# Mutating a nanobody against a Marivita DUF6455 protein

The target is a DUF6455 domain-containing protein from Marivita, and the sequence used may be one domain of it.

Target sequence: MTEELNHSRWRPLGDTGVHFWLVQRMAKTCGVNTAQAAREGDIVEQEWVDMVQRCRSCQWVNGCERWLDRTDIDSSATPPADCLNADLLHLLSKRQNDGTE

Starting nanobody: QVQLQESGGGLVQPGSSLRLSCAASGFTFDKFMMHWVRQAPGKGPEWVSSILRSGGGPNYATSVKGRFSISRDNPSKTLYLQMNSLRPEDSAVYYCAAEFISRYGGSYYNYYQRGQGTQVTVSS

Structure prediction before any mutation:
């Protein structure tokens, strides 16, 4: 029963690929080295899934996109308070900078 | 074996409230996002509401926003849907669904498991 209804008719919330890309943009803009995180295991798989699912549940998507459009991707900006991933992005930034002091 | 059992449906008059429950077993309940989906006779399934594994980030379809409230209790592995101000167009079989997501080759893939459903009928 359940699996036959899984094609397109059951799609809750936004697309996972779109929101994974938004998470990547936000992380880069906030100074998180996502390529390093992938190589070094700084972000475990459950944390990636959590960030994507938070982003898909976010009510601030339009604000998020406008913020990203006007903020320099190289700025290492403080994560915006309206981003549901803000706390984790702060943590990841600190986690990556431990070795540099 | 993933098991989801919905309950709490019934026949009610417009304006009434109902609280649906979904008992989950056979998987680690608190690792997965949960959803309510409904299906009226002769229609395709309609997404109703979603909630993050933590119990945060509730989301609702426009047709139910402000009237329905999703919640979960992770220790008891139970998902809830509080339905207020029920209307005849809310009549449907309501299913809870667990979303299983995995990352594969840089992409995310979702699939869903749902229970047998509970009938909600709102008389006109």
């Amino acid at each position: 029963m359940t699996e036959e209804l899984n094609h397109s008719r059951w799609r809750p919330l936004g697309d996972t690929g779109v929101h994974f890309w938004l998470v990547q943009r936000m992380a880069k803009t906030c100074g998180v080295n996502t390529a390093q995180a992938a190589r070094e295991g700084d972000i475990v798989e459950q944390e990636w899934v959590d960030m994507v699912q938070r982003c898909r549940s976010c009510q601030w998507v339009n604000g998020c996109e406008r913020w990203l459009d006007r903020t320099d991707i190289d700025s290492s900006a403080t994560p915006p308070a309206d981003c549901l991933n803000a706390d984790l992005l702060h943590l990841l930034s600190k986690r990556q900078n431990d070795g540099t002091e | 074996q993933v098991q989801l059992q919905e309950s709490g449906g019934g026949l009610v008059q417009p304006g009434s409230s109902l609280r649906l429950s979904c008992a989950a077993s056979g998987f680690t309940f608190d690792k997965f996002m949960m959803h309510w989906v409904r299906q009226a006779p002769g229609k395709g399934p309609e997404w109703v509401s979603s909630i993050l594994r933590s119990g945060g980030g509730p989301n609702y379809a426009t047709s139910v926003k402000g009237r329905f409230s999703i919640s979960r209790d992770n220790p008891s592995k139970t998902l809830y849907l509080q339905m207020n101000s029920l209307r005849p167009e809310d009549s449907a079989v309501y299913y809870c669904a667990a979303e299983f997501i995995s990352r594969y080759g840089g992409s995310y893939y979702n699939y869903y498991q749902r229970g047998q459903g509970t009938q909600v009928t709102v008389s006109s």

The target's site combines a loop from Arg9 to Leu13, the helical residues Thr16 and Phe20, and a helical face from Glu45 to Ser57, followed by Gln59. That face mixes nonpolar Trp48, Val49 and Val52 with polar or charged Gln46, Asp50, Gln53, Arg54 and Arg56. Numbering is sequential along each chain and follows no antibody convention.

All structures and effects here come from computed predictions of the interface, with nothing measured. Each design mutates the template, the best design so far, which is initially the starting nanobody.

1. Arg53Glu with Asn110Phe ranks far worse than the template. No reliable complex is predicted. In the template, binder Arg53 in CDR2 lies against target Gln46 and forms a salt bridge with Asp50, which glutamate would probably repel. Binder Asn110 in CDR3 only grazes target Thr16 and Arg56, but a bulky ring there may also contribute.

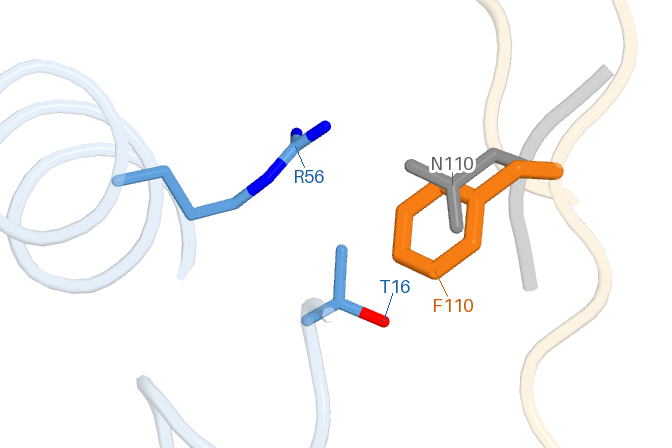
Asn110Phe is overlaid on the template's pose, with the old side chain gray, the new one orange, and target Thr16 and Arg56 blue. These views use one predicted model apiece and draw its polar contacts as dashes; the discussion ignores those that don't recur across predictions.

2. Ala97Leu and Tyr108Phe, both in CDR3, score above the template. Binder position 97 trades target Trp10 for Leu5. Phe108 keeps tyrosine's contacts with target Phe20, Val49 and Val52 and adds Trp48, suggesting that a ring without a hydroxyl suits this nonpolar patch. Neither mutation is tested alone, and both enter the template.

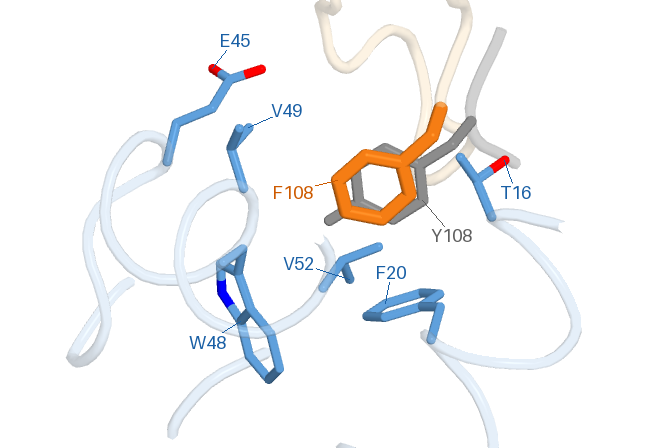
Tyr108Phe is shown with target Phe20, Trp48, Val49 and Val52.

3. With Met33His and Asn110Ser, the modelled interaction gets much weaker. The nanobody cannot be placed with confidence. Its Met33, in CDR1, had rested on target Leu13 and Gln53, where a rigid, polar histidine may fit poorly. Position 110 had little contact to lose, though its share is unknown.

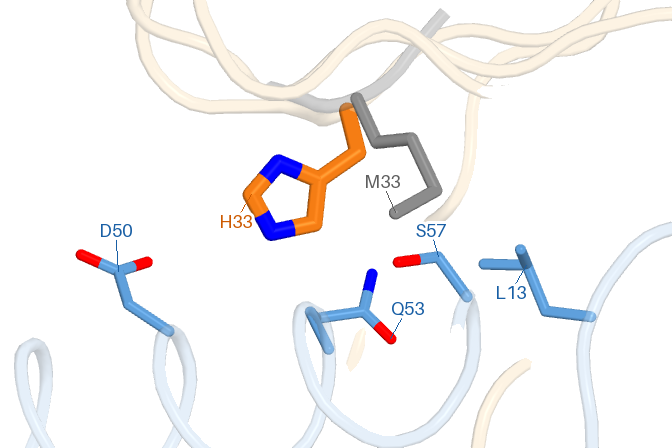
Met33His is shown with target Leu13, Asp50, Gln53 and Ser57.

4. Ser50Arg with Ile101Gln underperforms badly in silico. No dependable arrangement emerges. Binder Ser50 in CDR2 had touched target Leu13, and Ile101 in CDR3 began against target Val49 and Gln53. Arginine may crowd the first spot, while glutamine makes the second more polar.

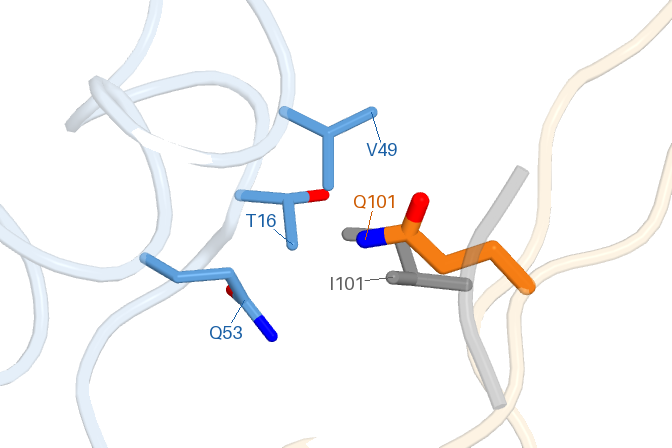
Ile101Gln is overlaid on the template's pose beside target Thr16, Val49 and Gln53.

5. Arg103Phe and Phe108Tyr together score far below the template. Binder Arg103 in CDR3 had lain against target Glu45 and Trp48. Phe103 instead covers target Phe20, Val49 and Val52, while Tyr108 leaves that patch for Thr16 and Gly17, hydrogen bonding to the Gly17 backbone. The rings may compete for one surface, with the more polar one displaced.

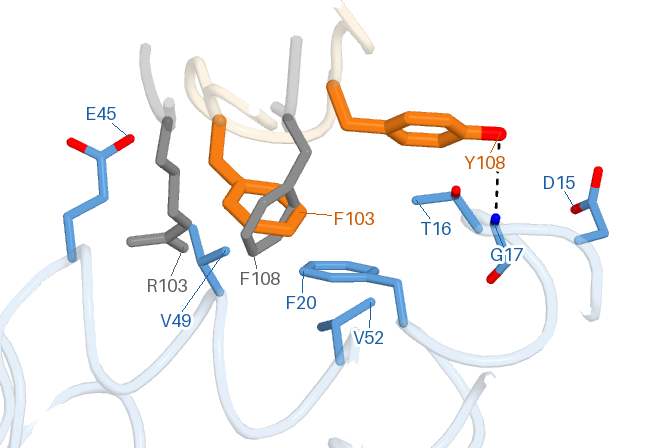
Phe108Tyr and Arg103Phe appear with target Thr16, Gly17, Phe20, Glu45, Val49 and Val52.

6. Pro58Val with Arg103Phe ranks better than the template. Phe103 now meets target Phe20 and Trp48, and its backbone hydrogen bonds to Glu45. With Phe108 retained, the two rings appear to share the patch. In CDR2, Val58 keeps proline's backbone hydrogen bond to target Gln59, and binder Asn59 gains packing against target Leu13 and Ser57. Binder Leu97 leaves target Leu5. Either mutation could explain the improvement, and both are carried forward.

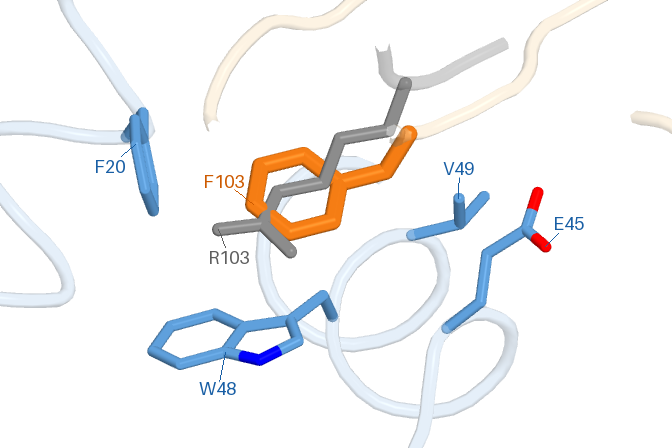
Arg103Phe is shown with target Phe20, Glu45, Trp48 and Val49.

7. Leu52Gly and Glu99Asn make the modelled interaction far weaker. The prediction settles on no convincing complex. Glycine removes the CDR2 side chain that spanned target Gln53, Arg54 and Ser57, and asparagine removes the CDR3 charge paired with target Arg56. Either loss could be costly.

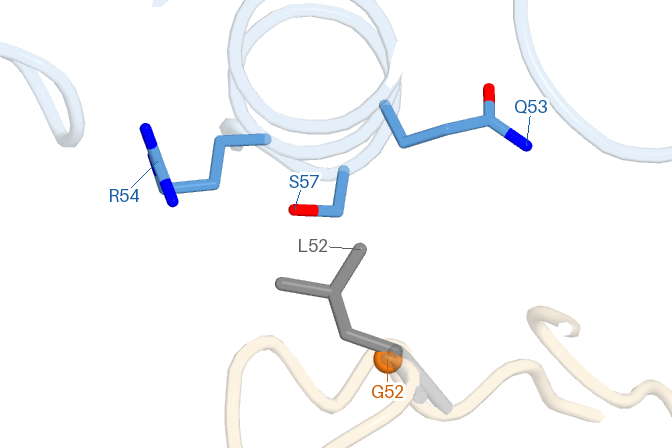
Leu52Gly is overlaid on the template's pose beside target Gln53, Arg54 and Ser57.

8. The design carrying Leu52Gln and Phe103Val ranks far worse. Gln52 hydrogen bonds to target Ser57 and the Gln53 backbone, but loses leucine's packing against Arg54 and Ser57. Valine gives up the aromatic contacts with target Phe20 and Trp48 and only brushes Glu45 and Val49. The new hydrogen bonds apparently cannot repay the lost packing.

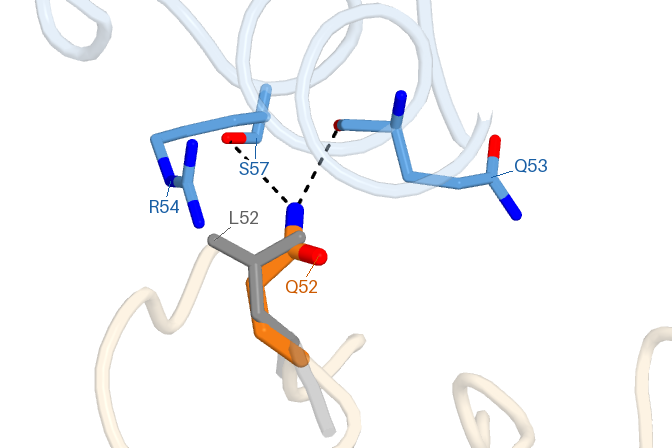
Leu52Gln is shown with target Gln53, Arg54 and Ser57.

9. Phe108Tyr with Asn110Glu scores far below the template. Binder position 110, previously almost out of contact, gains a salt bridge to target Arg11 and a hydrogen bond to Thr16. Tyr108, however, again abandons the nonpolar patch and sits on target Thr16 and Gly17. The resemblance to design 5 suggests that tyrosine is a poor partner for binder Phe103.

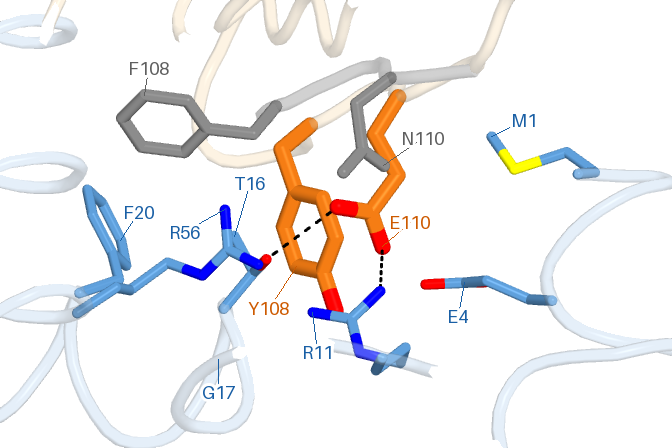
Phe108Tyr and Asn110Glu appear with target Arg11, Thr16, Gly17 and Phe20.

10. His35Tyr and Arg53Ile greatly underperform the template in silico. The nanobody's placement becomes uncertain. Its His35, in CDR1, had rested on target Pro12, where tyrosine may be too large. Isoleucine, meanwhile, cannot reproduce arginine's salt bridge to target Asp50.

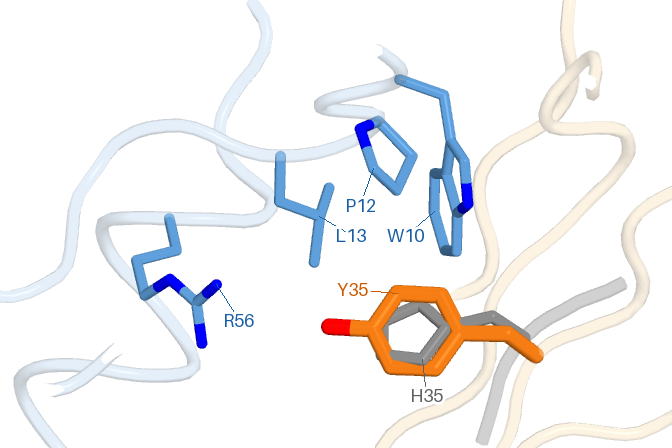
His35Tyr is shown with target Trp10, Pro12, Leu13 and Arg56.

11. Met33Asp with Gly106Ser ranks much worse. Asp33 hydrogen bonds to target Gln53 but loses methionine's contact with Leu13, and a charge near that leucine is plausibly unfavorable. Position 106 in CDR3 skims target Phe20 before and after. Binder Val58 and Phe103 also lose their backbone hydrogen bonds to the target.

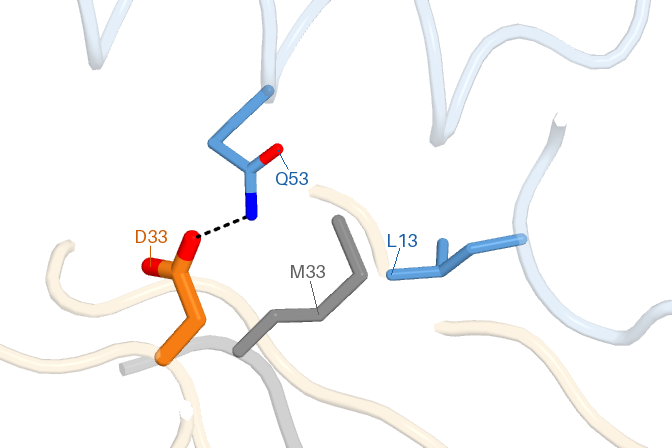
Met33Asp is shown with target Leu13 and Gln53.

12. Asn59Arg and Ile101Leu score about level with the template. Binder Arg59 still lies against target Leu13 and Ser57, exchanging a hydrogen bond to the Ser57 backbone for packing against target Gln59. Leu101 keeps target Gln53 and adds Thr16 and Val49. The changes may be neutral or may cancel, and the template is retained.

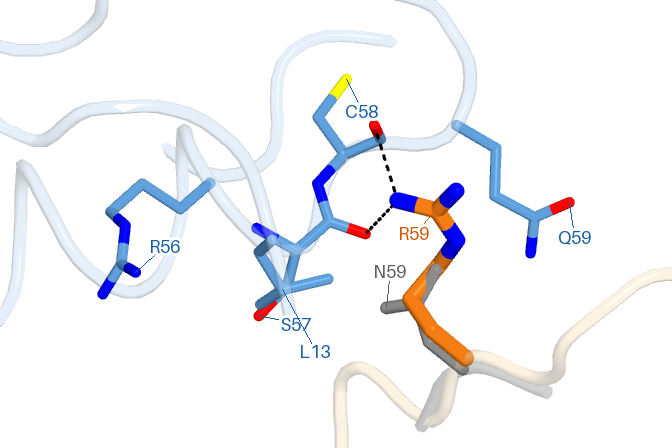
Asn59Arg is shown with target Leu13, Ser57 and Gln59.

13. After Lys31Gln and Gly106Ile, the modelled interaction is far weaker. Position 31 in CDR1 goes from a glancing contact with target Gln46 to a backbone hydrogen bond, while 106 still hardly reaches target Phe20. These contacts do not explain the drop. Replacing glycine may distort CDR3, since binder Phe108 loses target Trp48 and Phe103 loses its bond to target Glu45.

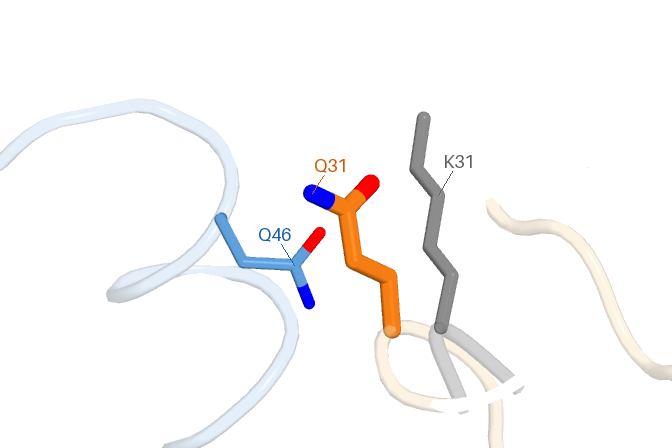
Lys31Gln is shown with target Gln46.

14. Phe100Arg with Phe108Tyr ranks far below the template. Neither side chain at CDR3 position 100 makes a lasting target contact. Tyr108 once more leaves the nonpolar patch to sit on target Thr16 and Gly17. The nanobody also shifts, and its Leu52 loses target Ser57. Tyrosine did occupy the patch in the starting design, so its displacement probably depends on neighbors such as binder Phe103.

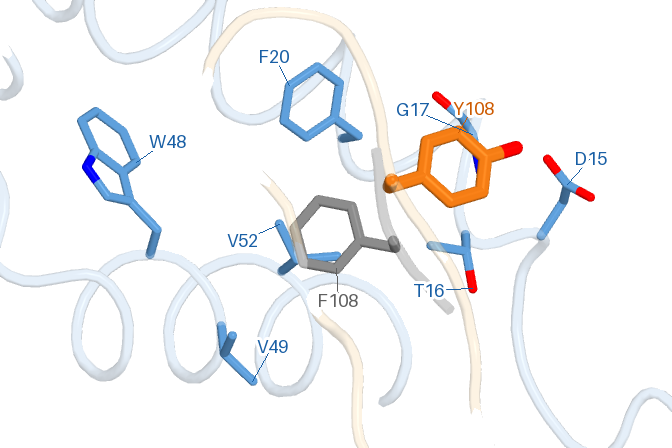
Phe108Tyr is shown with target Thr16, Gly17, Phe20, Trp48, Val49 and Val52.

15. Met33Gln and Ser102Met underperform in silico. Gln33 exchanges packing against target Leu13 and Gln53 for a hydrogen bond to Gln53. Position 102 in CDR3 remains at the fringe, near target Val49. Together with designs 3 and 11, this suggests that position 33 is better served by nonpolar packing.

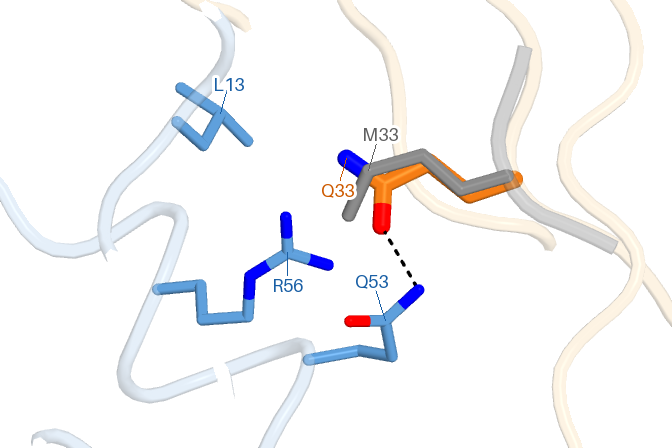
Met33Gln is shown with target Leu13, Gln53 and Arg56.

16. The pair Leu52Ile and Phe108Leu scores far below the template. Isoleucine, branching nearer the backbone, scarcely reaches target Gln53, Arg54 and Ser57, which leucine had covered. Leu108 holds target Phe20 and Val52 but loses Thr16, Trp48 and Val49. Both replacements are hydrophobic, so shape and reach appear to matter too.

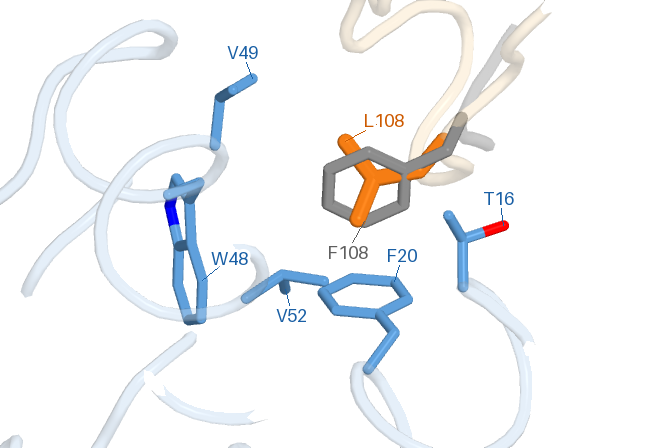
Phe108Leu is shown with target Thr16, Phe20, Trp48, Val49 and Val52.

17. Arg53Ser with Asn110Glu weakens the modelled interaction. Ser53 loses the contact with target Gln46 and the salt bridge to Asp50. Glu110, unlike asparagine, pairs with target Arg11 and hydrogen bonds to Thr16. The new salt bridge does not seem to make up for the old one.

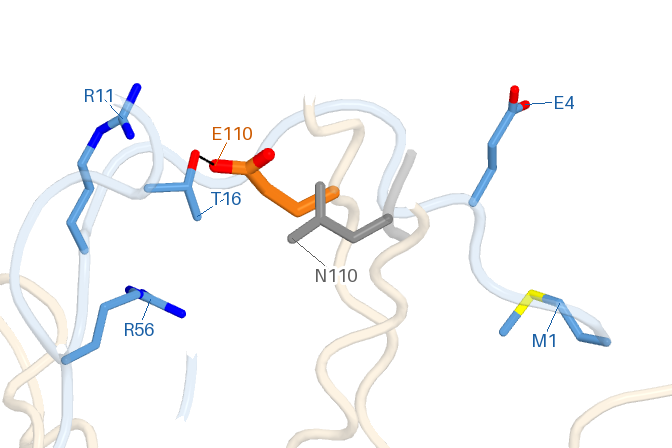
Asn110Glu is shown with target Arg11, Thr16 and Arg56.

18. Ser50Asp and Phe108Ile rank far worse than the template. Asp50 touches target Leu13 as serine did, but sets a charge against a nonpolar side chain. Ile108 retains target Thr16, Phe20 and Val52 while losing Trp48 and Val49. Like leucine, it seems too small to span the patch.

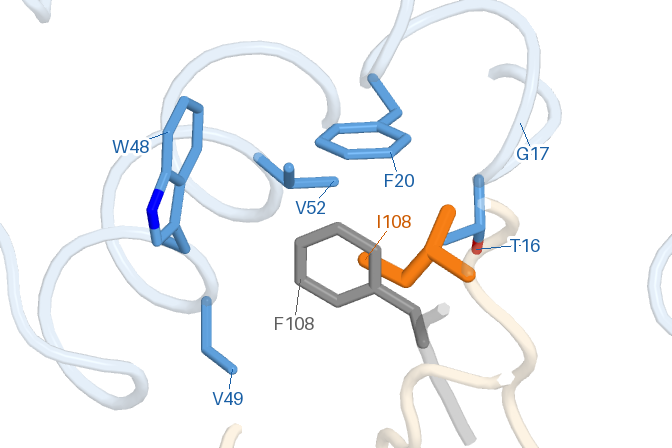
Phe108Ile is shown with target Thr16, Phe20, Trp48, Val49 and Val52.

The best overall is design 6, which carries Pro58Val, Ala97Leu, Arg103Phe and Tyr108Phe. It ranks far better than the starting nanobody, and its interface is predicted with moderate confidence.

Final sequence: QVQLQESGGGLVQPGSSLRLSCAASGFTFDKFMMHWVRQAPGKGPEWVSSILRSGGGVNYATSVKGRFSISRDNPSKTLYLQMNSLRPEDSAVYYCLAEFISFYGGSFYNYYQRGQGTQVTVSS

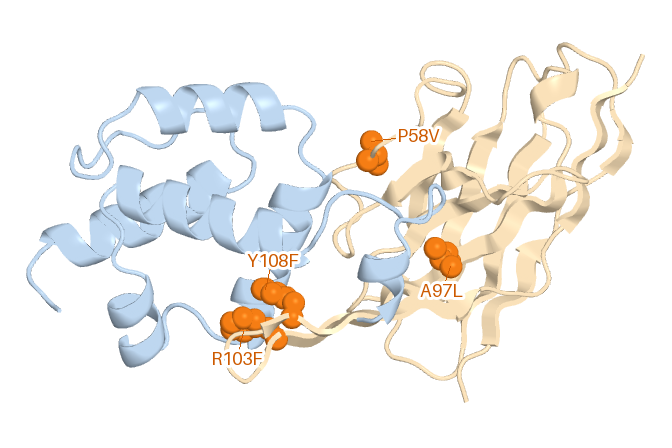
The final complex shows the target in pale blue and the binder in pale orange, with side chains that differ from the start as orange spheres.

Against this target, the predictions favor phenylalanines at binder positions 103 and 108, together covering target Phe20, Trp48, Val49 and Val52. They favor mostly nonpolar or aromatic surroundings for target Trp10, Pro12 and Leu13, supplied by binder Met33, His35, Leu97, Tyr112, framework Pro45 and Trp47, and the small Ser50. Along the helix, the preferred design sets binder Leu52 against target Gln53, Arg54 and Ser57, and pairs binder Arg53 and Glu99 with target Asp50 and Arg56, respectively. Binder positions 59 and 101 appear to allow some variation.

Because the mutations came in pairs, each individual preference is an inference. With that caution, the predictions argue against tyrosine at 108 alongside Phe103, smaller aliphatic residues in place of either ring, polar residues at 33, charge at 50, and replacing Leu52, Arg53 or Gly106. They generally favor preserving well-fitted packing over trading it for new hydrogen bonds.